The target is a DUF1788 domain-containing protein.

Target sequence: MKDISEKFDHLYKVISSKSFLNKEALGGEIPFFISAYDAKKELLVDESIKLLINKLDTSGVPVLELNLYELVCEILENKGGVERMFKVEKLKSKEKFLRALQSSLNIHQVLMPLIQRKIEQANAHVYFLTGIGKVFPFIRSHNVLNNLQNIAKEAPTVAFFPGDYNGHTLNLFGLLKDDNYYRAFNIEKIEA

Starting minibinder sequence: MNKEELELFIKYLEEQDDPIAQAYAEALKEYIKNTTPEEYEKDADYFLAKHFLIRIEYDKKKK

Co-folded model of the target and the binder:
Amino acid sequence: MKDISEKFDHLYKVISSKSFLNKEALGGEIPFFISAYDAKKELLVDESIKLLINKLDTSGVPVLELNLYELVCEILENKGGVERMFKVEKLKSKEKFLRALQSSLNIHQVLMPLIQRKIEQANAHVYFLTGIGKVFPFIRSHNVLNNLQNIAKEAPTVAFFPGDYNGHTLNLFGLLKDDNYYRAFNIEKIEA
Amino acid sequence: MNKEELELFIKYLEEQDDPIAQAYAEALKEYIKNTTPEEYEKDADYFLAKHFLIRIEYDKKKK
Repeated sequence: MKDISEKFDHLYKVISSKSFLNKEALGGEIPFFISAYDAKKELLVDESIKLLINKLDTSGVPVLELNLYELVCEILENKGGVERMFKVEKLKSKEKFLRALQSSLNIHQVLMPLIQRKIEQANAHVYFLTGIGKVFPFIRSHNVLNNLQNIAKEAPTVAFFPGDYNGHTLNLFGLLKDDNYYRAFNIEKIEA
Repeated sequence: MNKEELELFIKYLEEQDDPIAQAYAEALKEYIKNTTPEEYEKDADYFLAKHFLIRIEYDKKKK
């Protein structure tokens, strides 16, 4: 694994390049990229992502960050907040509480429509998917990636993934076996 | 969620440089220690969901 500073210098060079931004992925295959990182360094990576976004924006490459944890917080706030969920727990049942959370975070009926609205409003040149580790297990990364490919068609996507990706298999936290995911490139292998 | 996945999630939480994540990991380890396999199958998802929302509540209140 590269030093975090070197990793993010490389990411900037790749993502800001004309070949990355103008690749025919928009005209052909969906341009999804994985940037895998050591889950132990989550906090440092979170800060580095914020700096990268600012640097890209300053360079004329607007980024839309799709932080899954922040999206969950926004969904729940719009549905009465966590306070409503705790009322359901107390007044109804454990099962109704769990089902209410699962329904609120439904990937097809709730999460993807929210993301689509943000994509339509942003006019971004690149999308960053972040917060994958923070929403496990309620939102699974392969489900998000598969569904996001159907709506994130106007710009390339970089998913920051806490674990390993070899071009074929996602190993969350470096330990969970597997979900085969063939439709993305390992951005670390792309020459700047 | 099966127990193998939960154990890996606990390791992820312990490895965060975040006291709240570490406290959550300790709560989950205590839950596993005090829970029969039958109770786990019935209640683990509820326990995880409850603590997820507690974390969101905490983050919302301050910073």

All structures and binding effects described here are computed predictions, not measurements.

The first design combines Tyr46Gln and Ala49Leu in the binder's third helix. Tyr46 hydrogen-bonds to target Glu89 and lies against Lys94 and Phe97, while Ala49 touches target Phe138. The pair is predicted to weaken binding. Gln46 meets target Lys94 and Leu98 but loses Glu89 and Phe97, and Leu49 adds target Leu101. Losing the aromatic ring may outweigh that gain, though the effects are not separated. The starting sequence remains the working design.

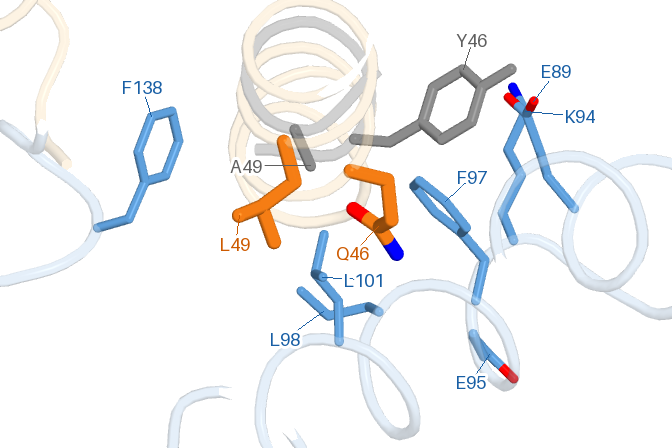
Tyr46Gln and Ala49Leu near target Glu89, Lys94, Phe97 and Phe138, with old side chains gray, new ones orange and target residues blue. Only one of the repeated predictions is pictured each time, with dashes for its possible hydrogen bonds; the text follows the consensus of the predictions, so the two can differ.

Next come Phe9Pro and Lys50Gln. Phe9, in the first helix, rests on target Phe136 and Phe173; Lys50 forms a salt bridge with target Glu89 and touches Phe97. Predicted binding weakens. Pro9 retains only Phe136, and Gln50 only a hydrogen bond to Glu89. Helix strain from proline and the lost charge pair are both plausible causes.

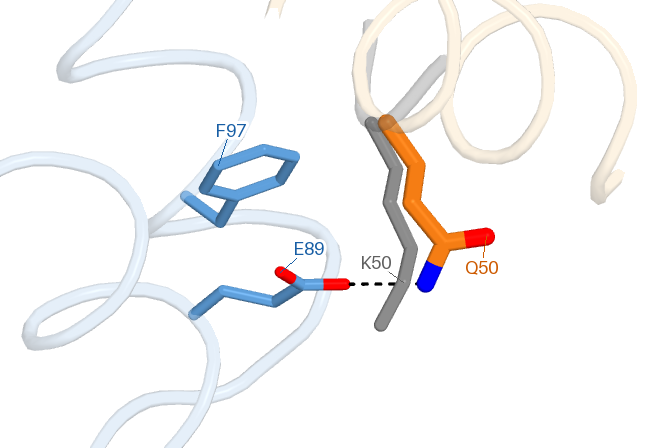
Lys50Gln beside target Glu89 and Phe97.

Arg55Phe and Ile56Glu alter neighbors in the third helix. Arg55 grazes target Tyr69, while Ile56 sits against target Tyr69, Cys73 and Val82. This design is predicted to weaken binding greatly. Phe55 still only grazes Tyr69, Glu56 loses Val82, and binder Lys60 loses its salt bridge to target Glu83. A carboxylate on a hydrophobic patch is the likelier culprit, although neither change is tested alone.

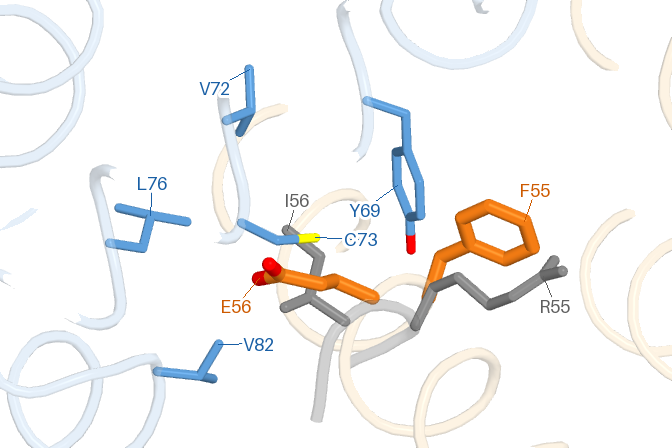
Ile56Glu and Arg55Phe near target Tyr69, Cys73 and Val82.

Phe52Glu replaces a third-helix ring nestled among target Tyr69, Val72, Val135 and Phe138. The change is predicted to weaken binding. Glu52 keeps only Phe138, probably because a smaller, charged side chain fills this nonpolar site poorly and is costly to remove from water.

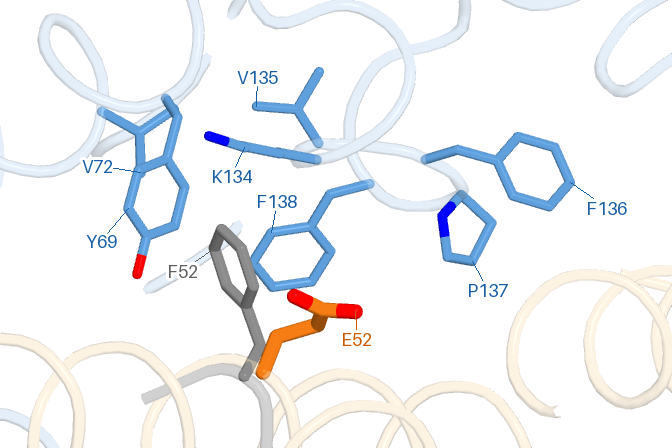
Phe52Glu among target Tyr69, Val72, Val135 and Phe138.

Phe9Leu is paired with Leu48Ser. Phe9 contacts target Phe136 and Phe173, and Leu48, in the third helix, leans on target Phe138. Together the changes weaken predicted binding. Leu9 loses Phe173, Ser48 hardly reaches Phe138, and binder Met1 leaves Phe136. Thinner hydrophobic cover over these aromatic residues may explain the result.

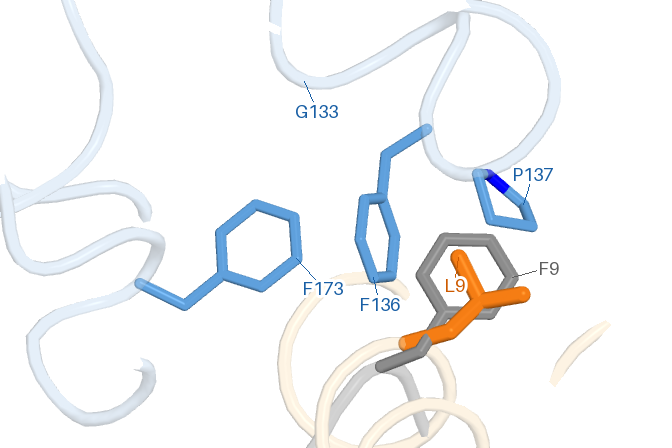
Phe9Leu near target Phe136, Pro137 and Phe173.

Leu8Ala shortens a first-helix residue lying against target Leu175 and Leu176. It is predicted to strengthen binding and enters the working design. Ala8 still touches both leucines, while binder Glu4, Tyr12 and Glu57 gain contacts with target Leu176, Glu42 and Phe86, respectively. The smaller side chain may let the helix settle more snugly.

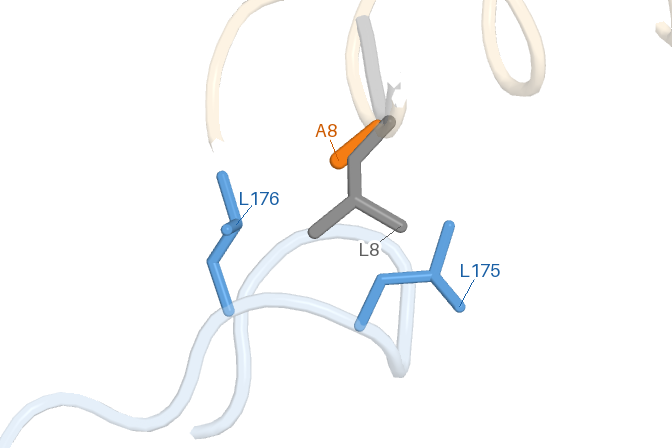
Leu8Ala beside target Leu175 and Leu176.

Asp59Tyr changes a residue late in the third helix that hydrogen-bonds to target Tyr69. Predicted binding is essentially unchanged, and the change is not kept. Tyr59 merely brushes Tyr69, and binder Phe52 loses target Tyr69 and Val135. The contacts do not explain why these losses cost so little.

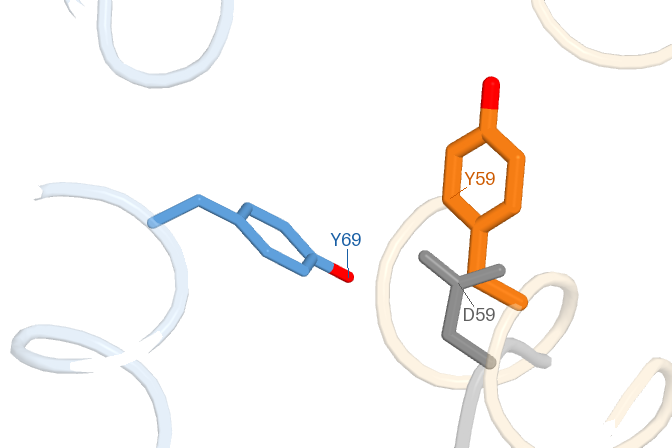
Asp59Tyr beside target Tyr69.

Ile54Phe enlarges a third-helix side chain that rests on target Phe86. Binding is predicted to stay about the same, so Ile54 remains. The new ring scarcely meets Phe86, suggesting that this contact is peripheral.

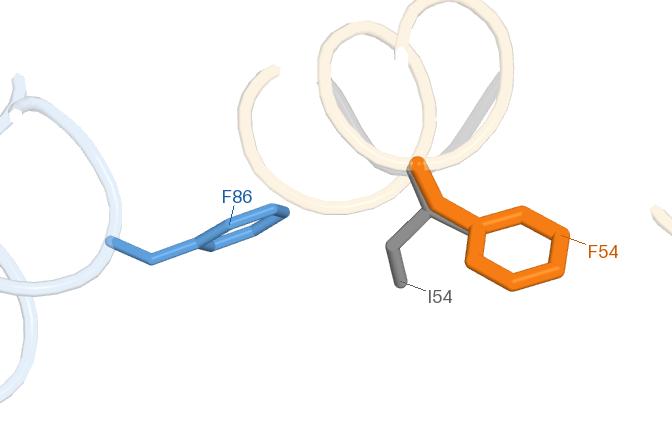
Ile54Phe beside target Phe86.

Ala8Lys and Ala49Lys introduce long, charged side chains. Ala8 touches target Leu175 and Leu176, and Ala49 now touches target Phe97 and Phe138. The combination is predicted to weaken binding. Lys8 adds a hydrogen bond to the Leu175 backbone, and Lys49 trades Phe97 for target Leu98 and Leu101. Binder Glu4 and Tyr12 lose the contacts they gained with Ala8. Renewed bulk at position 8 or charge among nonpolar residues at 49 could be responsible.

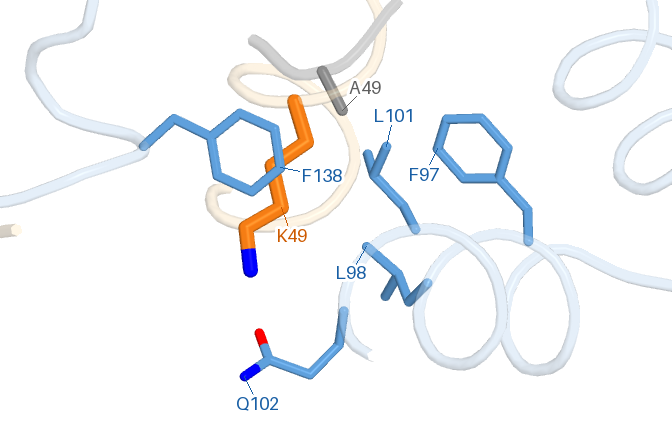
Ala49Lys among target Phe97, Leu98, Leu101 and Phe138.

His51Leu, in the third helix, comes with Lys63Arg at the binder's C-terminus. Neither original residue contacts the target consistently. The pair is predicted to strengthen binding, and both join Ala8 in the working design. Leu51 also makes no lasting contact, and Arg63 only skims target Glu70. Binder Gln16 exchanges its hydrogen bond to the target Ala39 backbone for contact with Glu42. These shifts offer no clear explanation; leucine might stabilize the helix, but neither change can be credited alone.

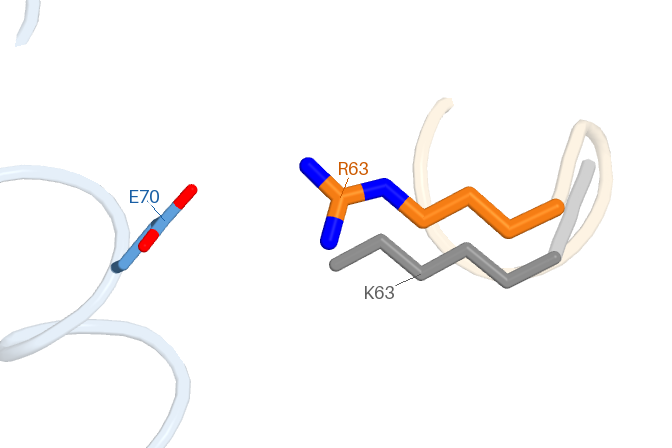
Lys63Arg near target Glu70.

Leu48Ser and Asp59Tyr are now combined. In the working design, Leu48 only grazes target Phe138, and Asp59 hydrogen-bonds to target Tyr69. Predicted binding holds steady, and neither change is carried forward. Ser48 lightly touches target Pro137 and Phe138, as Tyr59 does Tyr69 and Lys134. Binder Phe52 and Ile56 lose Tyr69, perhaps offset by a new backbone hydrogen bond between binder Asp17 and target Lys40.

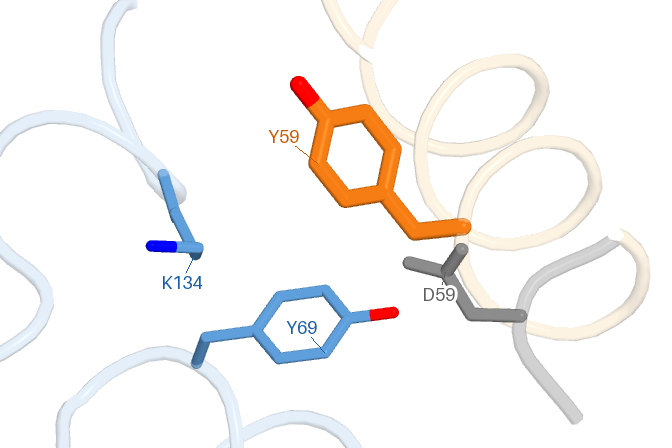
Asp59Tyr near target Tyr69 and Lys134.

Asp59Tyr is then made alone, again replacing the hydrogen-bond partner of target Tyr69. With Leu51 and Arg63 present, it is predicted to weaken binding. Tyr59 hardly reaches Tyr69, and binder Phe52, Ile54 and Lys60 lose target Tyr69, Phe86 and Glu83, respectively. Since the hydrogen bond also disappears in the earlier, neutral designs, the cost probably depends on the surrounding contacts.

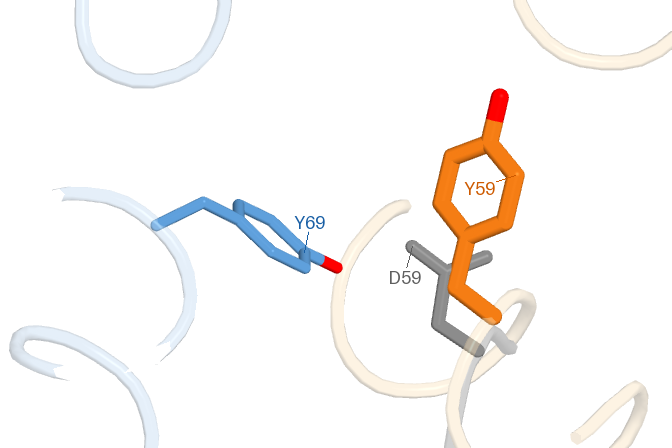
Asp59Tyr next to target Tyr69.

Lys50Arg exchanges one positive side chain for another where lysine pairs with target Glu89 and lies on Phe97. No appreciable change in binding is predicted, and Lys50 stays. Arginine preserves both interactions, so either long, basic residue seems to suit this site.

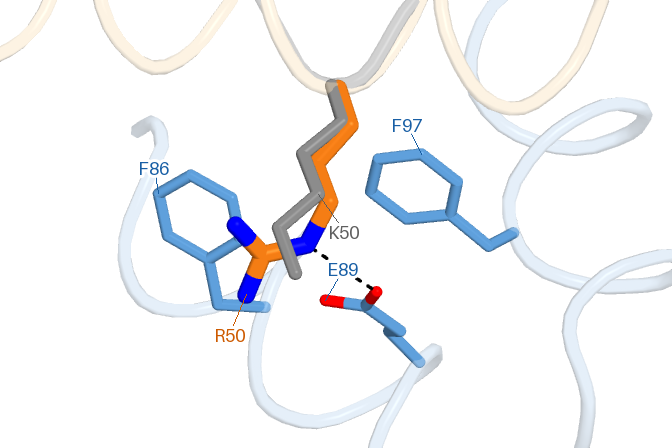
Lys50Arg near target Phe86, Glu89 and Phe97.

Ala21Ser alters a second-helix position with no persistent target contact. It leaves predicted binding about level and is not adopted. Ser21 likewise stays off the interface, which probably explains the indifference.

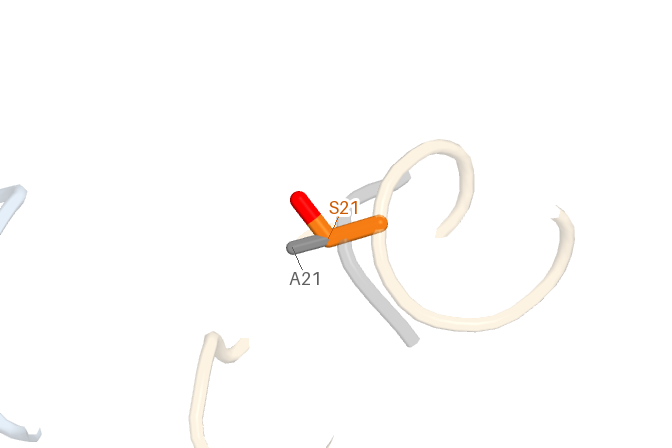
Ala21Ser, with no target residue close enough to draw.

Phe9Ile places a branched side chain where the ring meets target Phe136 and Phe173. Binding is predicted to be much the same, and Phe9 is retained. Ile9 touches target Phe136 and Pro137, while binder Met1 loses both. Giving up Phe173 is thus tolerable here, suggesting that this loss alone does not account for the Pro9 and Leu9 results.

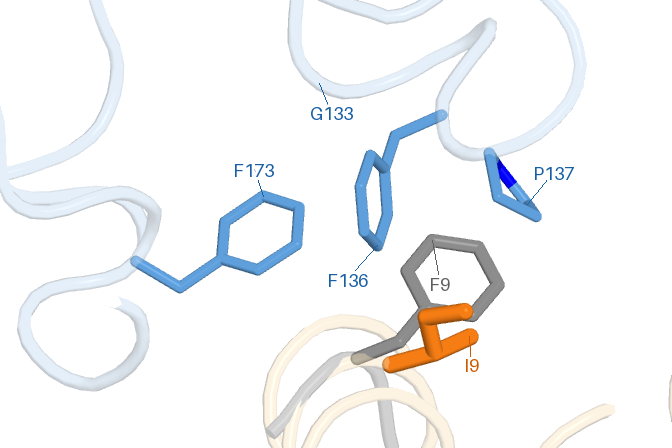
Phe9Ile near target Phe136, Pro137 and Phe173.

The best design overall carries Leu8Ala, His51Leu and Lys63Arg, which together are predicted to strengthen binding greatly over the start.

Final sequence: MNKEELEAFIKYLEEQDDPIAQAYAEALKEYIKNTTPEEYEKDADYFLAKLFLIRIEYDKKKR

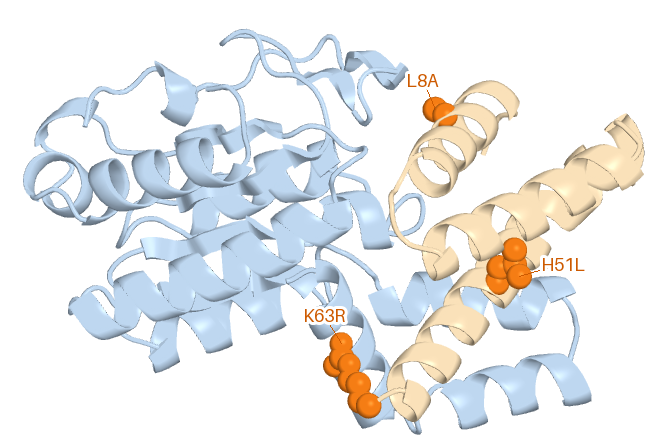
The final complex, with the target pale blue, the binder pale orange and the changed side chains as orange spheres.

The predictions favor a binder whose third helix presents a hydrophobic face. Aromatic Phe52 fits among target Tyr69, Val72, Val135 and Phe138, and nonpolar Ile56 meets target Tyr69, Cys73 and Val82. Leu53, never varied, covers target Met85, Phe86 and Phe97. Alongside these, the favored arrangement keeps a small Ala49, with Tyr46 and either lysine or arginine at 50 engaging target Glu89. Binder Asp43 and Lys60 supply flanking salt bridges, and Asp59 is the safer partner for target Tyr69.

On the first helix, the predictions favor a small residue at 8 against target Leu175 and Leu176, and phenylalanine or isoleucine at 9 against target Phe136. Binder Leu51 and Arg63 are favored as a pair despite little direct contact. The clearest thing to avoid is negative charge on the hydrophobic face, at 52 and probably 56. Paired changes also argue, less specifically, against lysines at 8 and 49, proline at 9 and removing the ring at 46.